# Substitutions in a minibinder against neural cell adhesion molecule L1-like protein

The target is an Ig-like C2-type domain of human neural cell adhesion molecule L1-like protein.

Target sequence: TKLRVSPKNPRIPKLHMLELHCESKCDSHLKHSLKLSWSKDGEAFEINGTEDGRIIIDGANLTISNVTLEDQGIYCCSAHTALDSAADITQVT

Starting minibinder sequence: SAKIIAKNVAKIEKVERKAFRKVKRLLKANAGKYSAKADQRIRQLKLDAMRYIVDLRNQNIVNPKVFKKEMKKLRKELKKLIKEVKKILAA

A model of the two together, with the target as the first chain:
Amino acid sequence: TKLRVSPKNPRIPKLHMLELHCESKCDSHLKHSLKLSWSKDGEAFEINGTEDGRIIIDGANLTISNVTLEDQGIYCCSAHTALDSAADITQVT
Amino acid sequence: SAKIIAKNVAKIEKVERKAFRKVKRLLKANAGKYSAKADQRIRQLKLDAMRYIVDLRNQNIVNPKVFKKEMKKLRKELKKLIKEVKKILAA
Repeated sequence: TKLRVSPKNPRIPKLHMLELHCESKCDSHLKHSLKLSWSKDGEAFEINGTEDGRIIIDGANLTISNVTLEDQGIYCCSAHTALDSAADITQVT
Repeated sequence: SAKIIAKNVAKIEKVERKAFRKVKRLLKANAGKYSAKADQRIRQLKLDAMRYIVDLRNQNIVNPKVFKKEMKKLRKELKKLIKEVKKILAA
């Protein structure tokens, strides 16, 4: 399984929306076992994002509304399948 | 097997989380006391460490002797990260 997070190293103006996408490439046989998760700077997000709804996670998509300086960091998408594990990162500035 | 890989990834994630929580604590304790240049340098150090961690995770190591060796290296790299962050914050 291979992951690719996009966009790479985005620079987003404050108060704008940012969407990160985690593209997965795995055998179609493994797609049913594929589980994706997101983290920022080593801390896992809750399954649907933050309680205030500013960060929403919908499977492969992580959306940040009203971007602030506190949203800067290293975002990691992680995948686990029946056979392997994969990860990829992007830096948000 | 997938169970071994998942167990090893969990070990890597635990070490990662511990190290980045330490960096977060150091930055919080020194809030407002470091320059934009220092902040940028620390961000680059964190990125380099995360790339190391992701590269290790993506190897899907199952051999326990190889994994133990790589975990020893990872712990050294993260100690080095923390030492360098402390150095930057002390300057």

All structures and outcomes here come from computational predictions assessed at the interface, and none is measured.

## Helix 2 and the edges of the site

Trial 1 is V54S, at a valine in binder helix 2 that rests on target strand residue A87. With V54S, predicted binding comes out weaker than for the running best, here the starting design. The variant cannot be placed reliably on the target, but a small, polar serine probably covers the alanine less well.

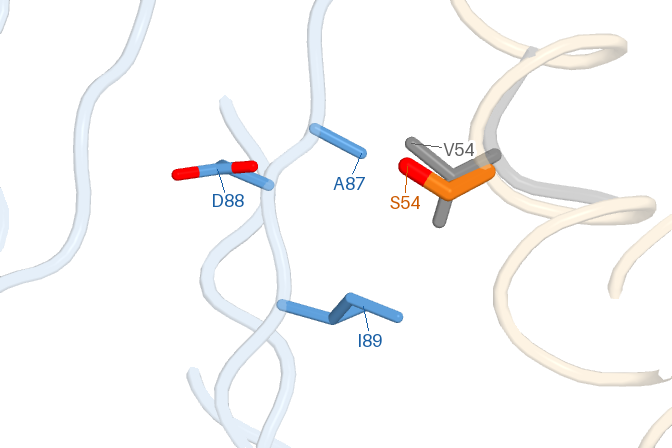
V54S near target A87, D88 and I89, with the old side chain gray, the new one orange and target residues blue. Only one of the repeated predictions is pictured each time, with dashes for its possible hydrogen bonds; some don't hold up in repeat predictions, and the text doesn't count them.

Trial 2 is L47K+N60L. Binder L47, in helix 2, lies against target I74 and Q91, while the binder's loop residue N60 hydrogen-bonds to the target S85 backbone. Judged against the running best, the pair confers diminished predicted binding. No dependable pose emerges. Either a charge beside I74 or leucine's lack of a hydrogen-bonding group could be responsible.

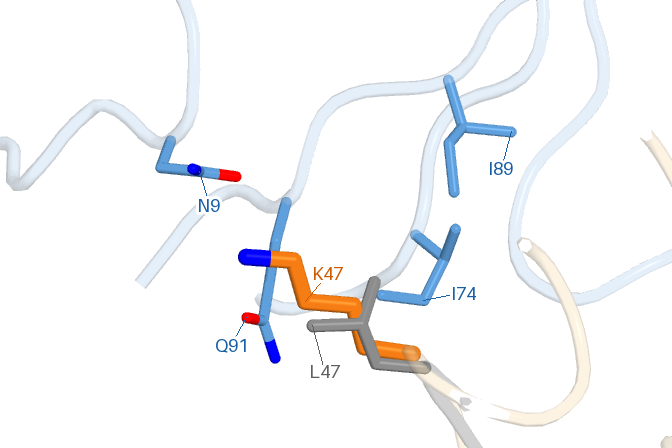
L47K beside target N9, I74, I89 and Q91.

Trial 3 is I5Y+M50V. Binder I5, in helix 1, grazes target L83, D84 and S85, and M50, in helix 2, covers target I74 and I89. Against the target, the pair makes for a worse binder in the prediction. Y5 lies along target A82 to S85 and hydrogen-bonds to the backbones of T81, L83 and D84, while V50 still reaches both isoleucines. Binder N60 gains a hydrogen bond to target S85, but binder R57 loses its own and binder A2 leaves target L83. Those losses, or valine's smaller size, may outweigh the gains.

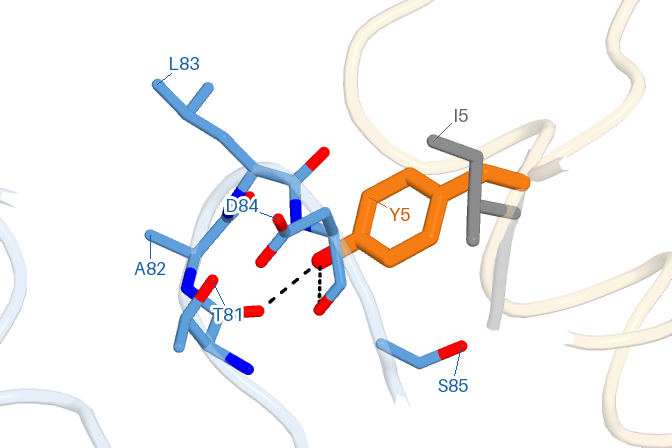
I5Y alongside target residues T81 to S85.

Trial 4 is A2Q+R43Y. Binder A2, at the start of helix 1, touches target L83, and R43, in helix 2, leans on target Q72. Carrying both substitutions, the binder is predicted to interact more weakly than the running best. Its position on the target is uncertain. Tyrosine may suit the polar Q72 loop less well than flexible arginine, though A2Q could also contribute.

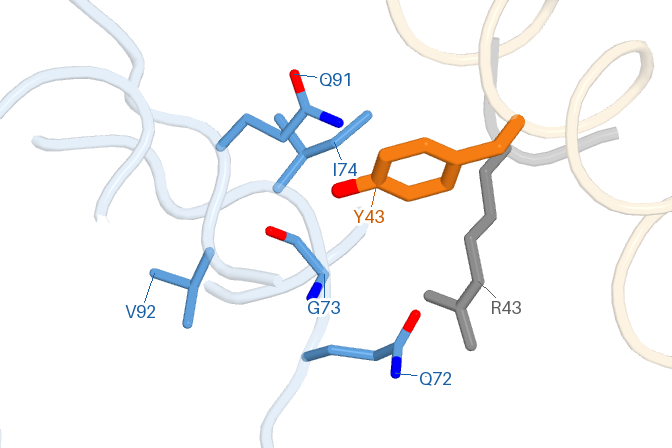
R43Y among target Q72, G73, I74, Q91 and V92.

## Helix 1 and the neighboring strand contacts

Trial 5 is E16R+V54M. Binder E16, in helix 1, sits against target loop residue G42, and V54 against target A87. Set against the running best, this variant is a far weaker binder in the prediction. There is no trustworthy pose to show whether the charge reversal, the methionine or their combination is responsible.

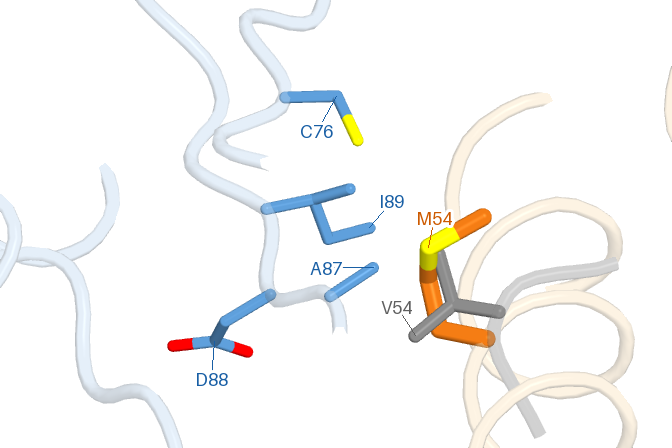
V54M near target C76, A87, D88 and I89.

Trial 6 is F20K, replacing a helix 1 ring that lies against target D41. With F20K, computed binding comes out weaker than for the running best. Lysine might seem a natural partner for aspartate, but the variant finds no well-defined placement. The ring's broad surface is probably worth more here than a complementary charge.

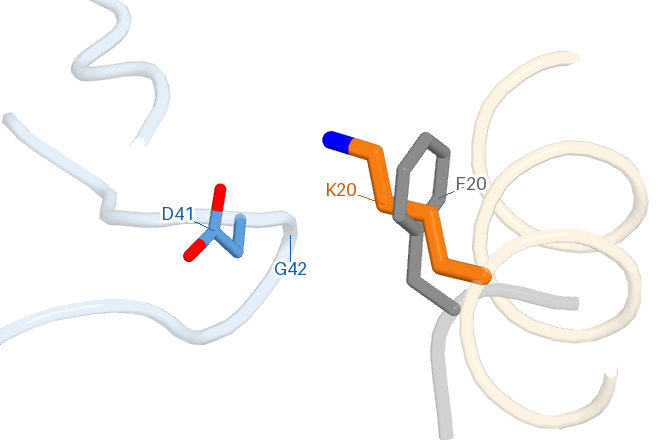
F20K beside target D41 and G42.

Trial 7 is V9H+R57K. Binder V9, in helix 1, contacts target H80, while R57, in helix 2, hydrogen-bonds to target S78 and S85 and rests on A87. Judged against the running best, the pair diminishes predicted binding. The new contacts are unresolved. Lysine may be unable to bridge the serines as arginine's branched tip does, though V9H is also a suspect.

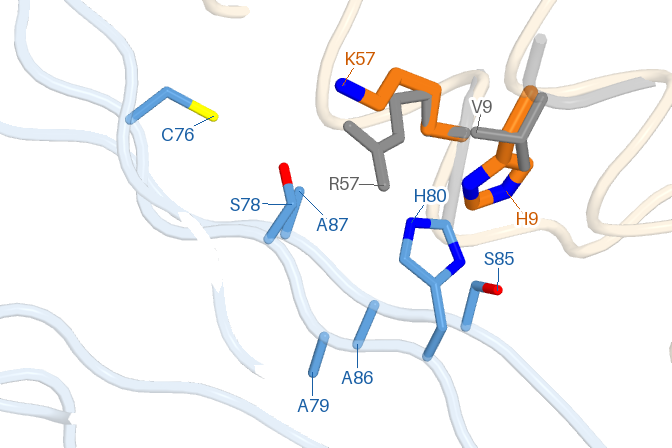
R57K and V9H with target residues including S78, H80, S85 and A87.

Trial 8 is L47I+R57K, pairing the same lysine with a change to the leucine over target I74 and Q91. Against the target, this is expected to make for a worse binder. Again the pose is unreliable. The two results cast suspicion on their shared R57K, but neither isolates it.

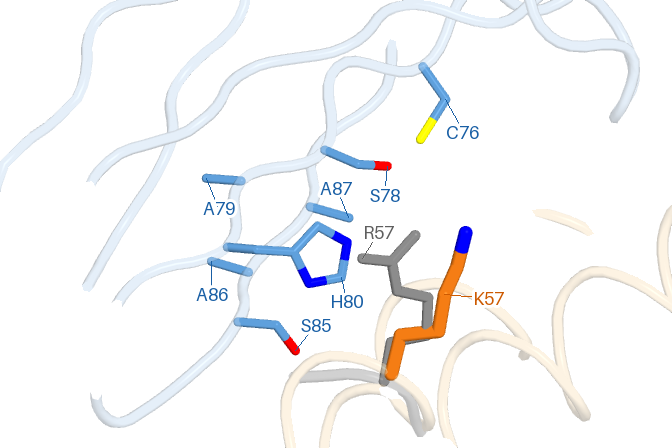
R57K facing target residues including S78, S85 and A87.

## The middle of helix 2 and its flanks

Trial 9 is A29K+R51K. Binder A29, in helix 1, has no consistent target contact, and R51, in helix 2, lies on target I89. Carrying this pair, the binder forms a modelled interaction that roughly matches that of the running best, so neither substitution is kept. K29 stays clear of the target and K51 only brushes I89, suggesting that close packing at 51 is dispensable, at least while the charge remains.

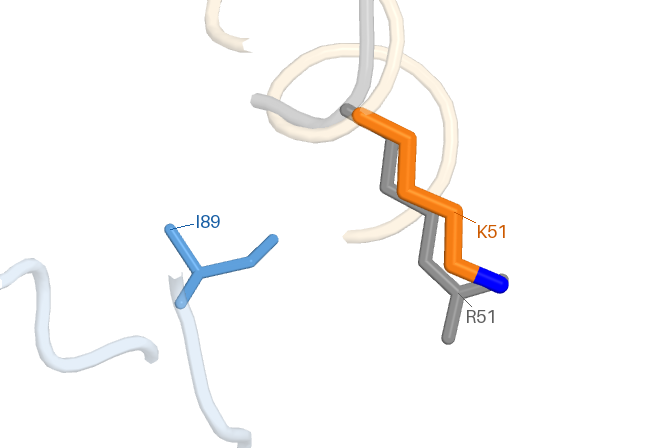
R51K next to target I89.

Trial 10 is E16D+N58T. Binder E16 touches target G42, and N58, in helix 2, hydrogen-bonds to the target A87 backbone. Set against the running best, the variant is predicted to be a weaker binder. D16 hardly reaches G42, and T58 lies against target A86 and A87 without the hydrogen bond. Binder R43 also loses target Q72 and binder R57 its bond to target S85, despite new contacts from binder M50 and N60. Shortening these side chains plausibly loosens the fit.

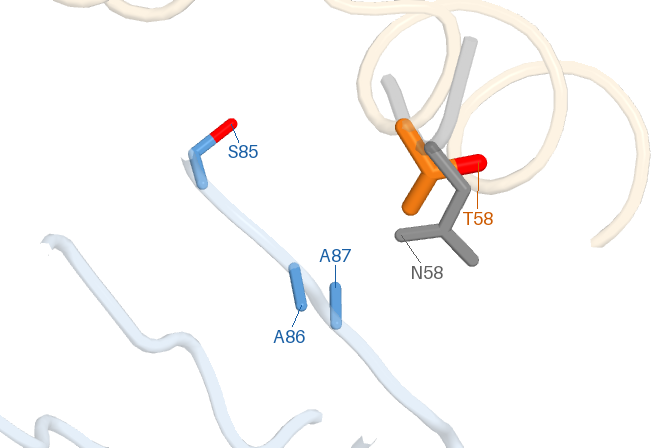
N58T beside target S85, A86 and A87.

Trial 11 is E16L+M50L, changing the glutamate on target G42 and the methionine over target I74 and I89. With both leucines, predicted binding comes out weaker than for the running best. No convincing arrangement emerges. Branched leucine may fit the isoleucines less well than pliable methionine, or position 16 may prefer glutamate.

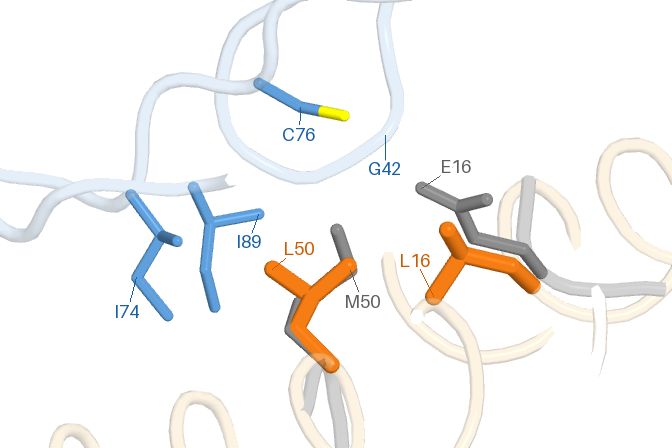
M50L and E16L with target G42, I74, C76 and I89.

Trial 12 is A2G+L47Y. Binder A2 contacts target L83, and L47 contacts target I74 and Q91. Judged against the running best, the pair confers improved predicted binding, and both substitutions are carried forward. G2 only skims target A82 and L83, whereas Y47 keeps leucine's partners and adds target I89. The binder's R43 backbone gains a hydrogen bond to target Q91, and binder M50 reaches target D41. Wider coverage by the ring is a likely reason, though glycine may share the credit.

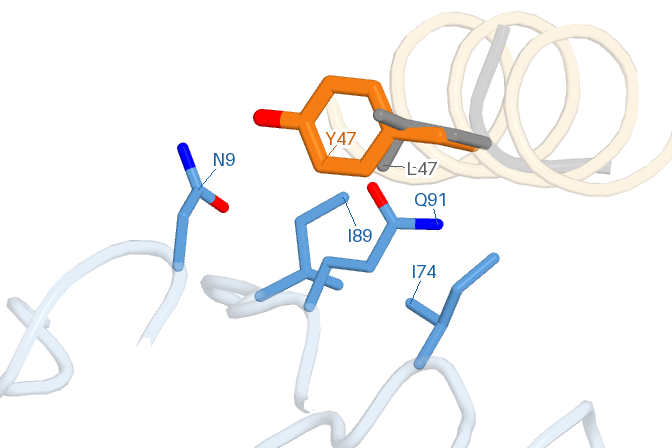
L47Y among target N9, I74, I89 and Q91.

Trial 13 is I5L+V9F. In the new running best, binder I5 rests on target D84 and V9 on target H80. Against the target, the pair makes for a worse binder by computation. L5 has only glancing contact with target L83 and D84, and F9 meets target S85 instead of H80. This stretch of helix 1 may fit best with its compact, beta-branched residues.

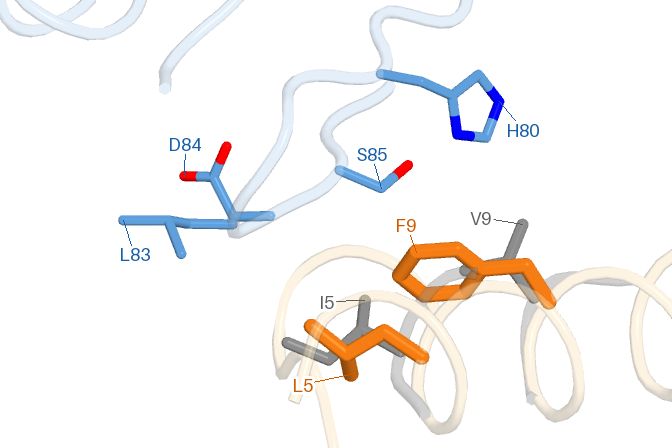
V9F and I5L near target H80, L83, D84 and S85.

Trial 14 is Y47R+R57M. Binder Y47 covers target I74, I89 and Q91, while R57 touches target A87 and hydrogen-bonds to S78, S85 and the A86 backbone. Carrying the pair, the binder forms a weaker predicted interaction than the running best. R47 keeps Q91 and hydrogen-bonds to target N9 but leaves both isoleucines, and M57 makes none of arginine's bonds. New hydrogen bonds from binder E16 and N60 apparently cannot make up the difference.

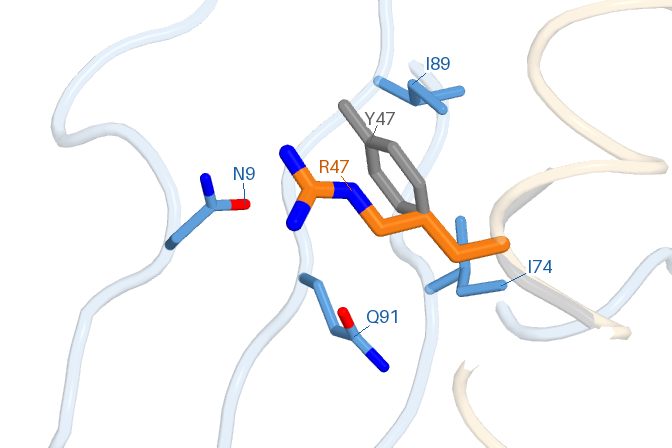
Y47R with target N9, I74, I89 and Q91.

Trial 15 is M50F+V54K. Binder M50 spans target D41, I74 and I89, and V54 sits on target A87. Set against the running best, the variant is predicted to be a roughly equivalent binder, and it is not kept. F50 trades I89 for target G42, while K54 stretches across target A87, D88 and I89. Binder R57 gains a hydrogen bond to target H80, but binder R43 and R51 lose their bonds to target Q91 and D88, respectively. Gains and losses may cancel, with lysine's hydrocarbon stem standing in for valine.

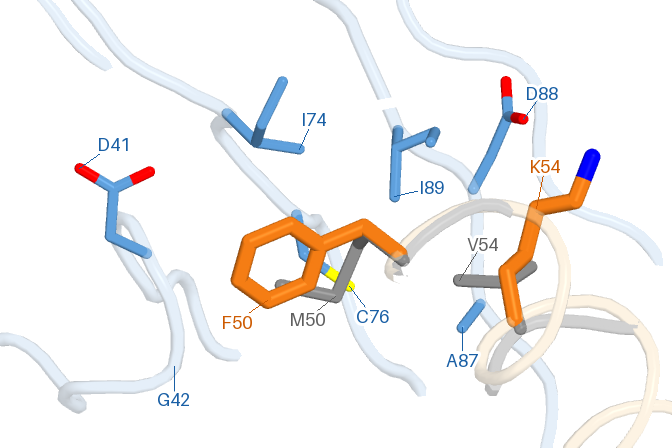
M50F and V54K with target residues including D41, G42, I74, A87 and I89.

## Charged positions around the rim

Trial 16 is K46Q+K79R. Binder K46, in helix 2, forms a salt bridge with target D41, and K79, in helix 3, has no lasting target contact. With K46Q+K79R, predicted binding comes out stronger than for the running best, and both are kept. Q46 gives up the salt bridge and just grazes target I74, while R79 stays out of the interface. The contacts do not explain the gain.

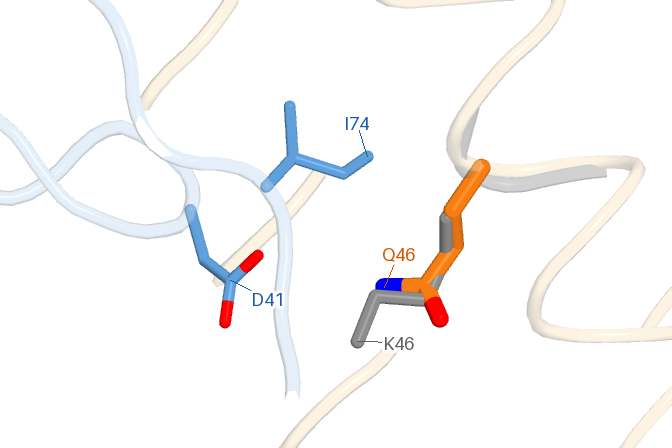
K46Q near target D41 and I74.

Trial 17 is K3Y, at a helix 1 lysine with no regular partner on the target. Judged against the running best, K3Y confers improved computed binding and is carried forward. Y3 finds no regular partner either, so any benefit is presumably indirect, perhaps through the way the start of the helix sits.

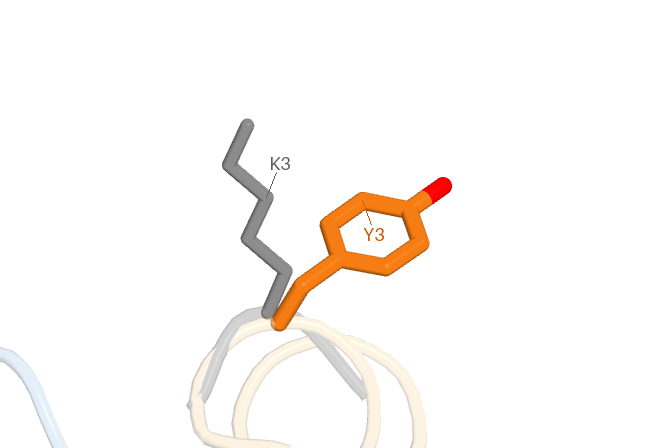
K3Y, with no target residue close enough to be drawn.

Trial 18 is R43E+Y47E. Binder R43 lies against target Q72 and hydrogen-bonds to it, and its backbone bonds to target Q91. Y47 now rests on target I89 and Q91. Against the target, the pair is predicted to make for a far worse binder. E43 loses the hydrogen bonds and E47 keeps only Q91, although binder R57 and N60 add contacts elsewhere. Lost bonding and lost cover over I89 probably contribute, and glutamates a helical turn apart may repel each other.

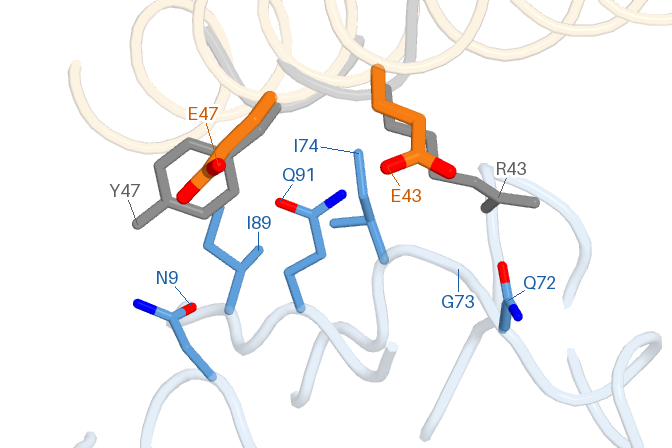
Y47E and R43E with target residues including Q72, I74, I89 and Q91.

Trial 19 is R51L. Binder R51 lies on target I89 and forms a salt bridge with D88, while sitting near the like charge of target K8. Carrying R51L, the binder forms a weaker modelled interaction than the running best. L51 keeps I89, which binder V54 now also touches, but the salt bridge is gone and binder M50 leaves target D41. Since lysine is tolerated in trial 9, positive charge here seems worthwhile despite K8.

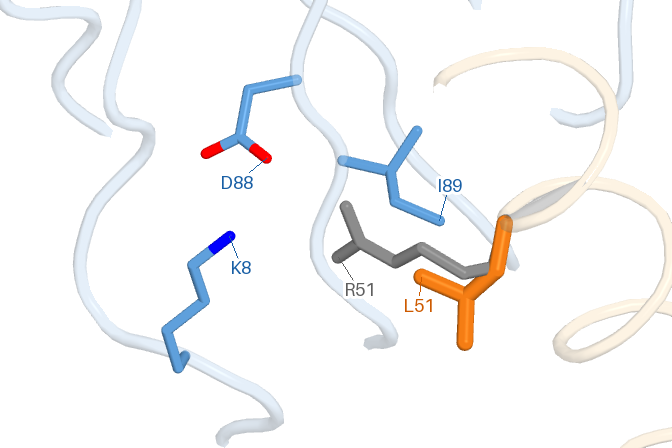
R51L beside target K8, D88 and I89.

## The whole interface

The best design is that of trial 17, carrying A2G+K3Y+K46Q+L47Y+K79R. It is predicted to bind far better than the starting design, and its interface is modelled with confidence.

Final sequence: SGYIIAKNVAKIEKVERKAFRKVKRLLKANAGKYSAKADQRIRQLQYDAMRYIVDLRNQNIVNPKVFKKEMKKLRKELRKLIKEVKKILAA

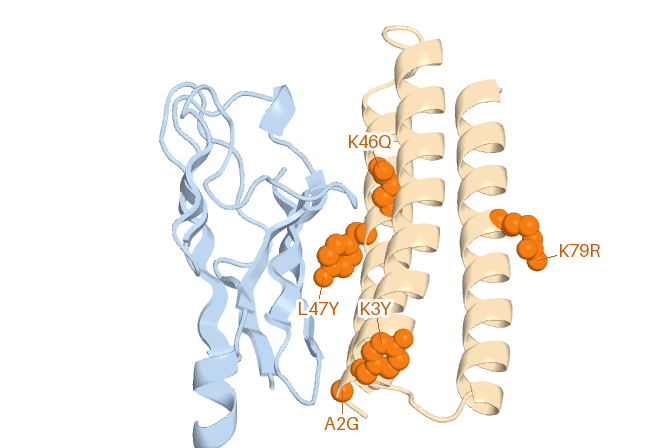
The final complex, with the target pale blue, the binder pale orange and side chains that differ from the start as orange spheres.

The predictions favor a binder whose helix 2 lays nonpolar surface across the target's strands: tyrosine at 47 over target I89 and Q91, methionine at 50 over target I74 and I89, and valine at 54 on target A87. Lysine at 54 is tolerated alongside phenylalanine at 50.

Around that center, they favor polar groups that reach their partners: arginine at 43 for target Q72, a positive charge at 51 near target D88, arginine at 57 for target S78 and S85, and asparagines at 58 and 60 for the target backbone. On binder helix 1, I5, V9 and E16 meet target D84, H80 and G42, respectively, while binder R17 and R21 engage target E43. Y3 and F20 are also favored, though neither is among the final design's main contacts, as is the Q46 and R79 pair.

The clearest things to avoid, each predicted to weaken binding alone, are serine at 54, lysine at 20 and leucine at 51. Charge at 47 and replacements for E16, R43 or R57 are also disfavored, but that evidence comes only from paired substitutions.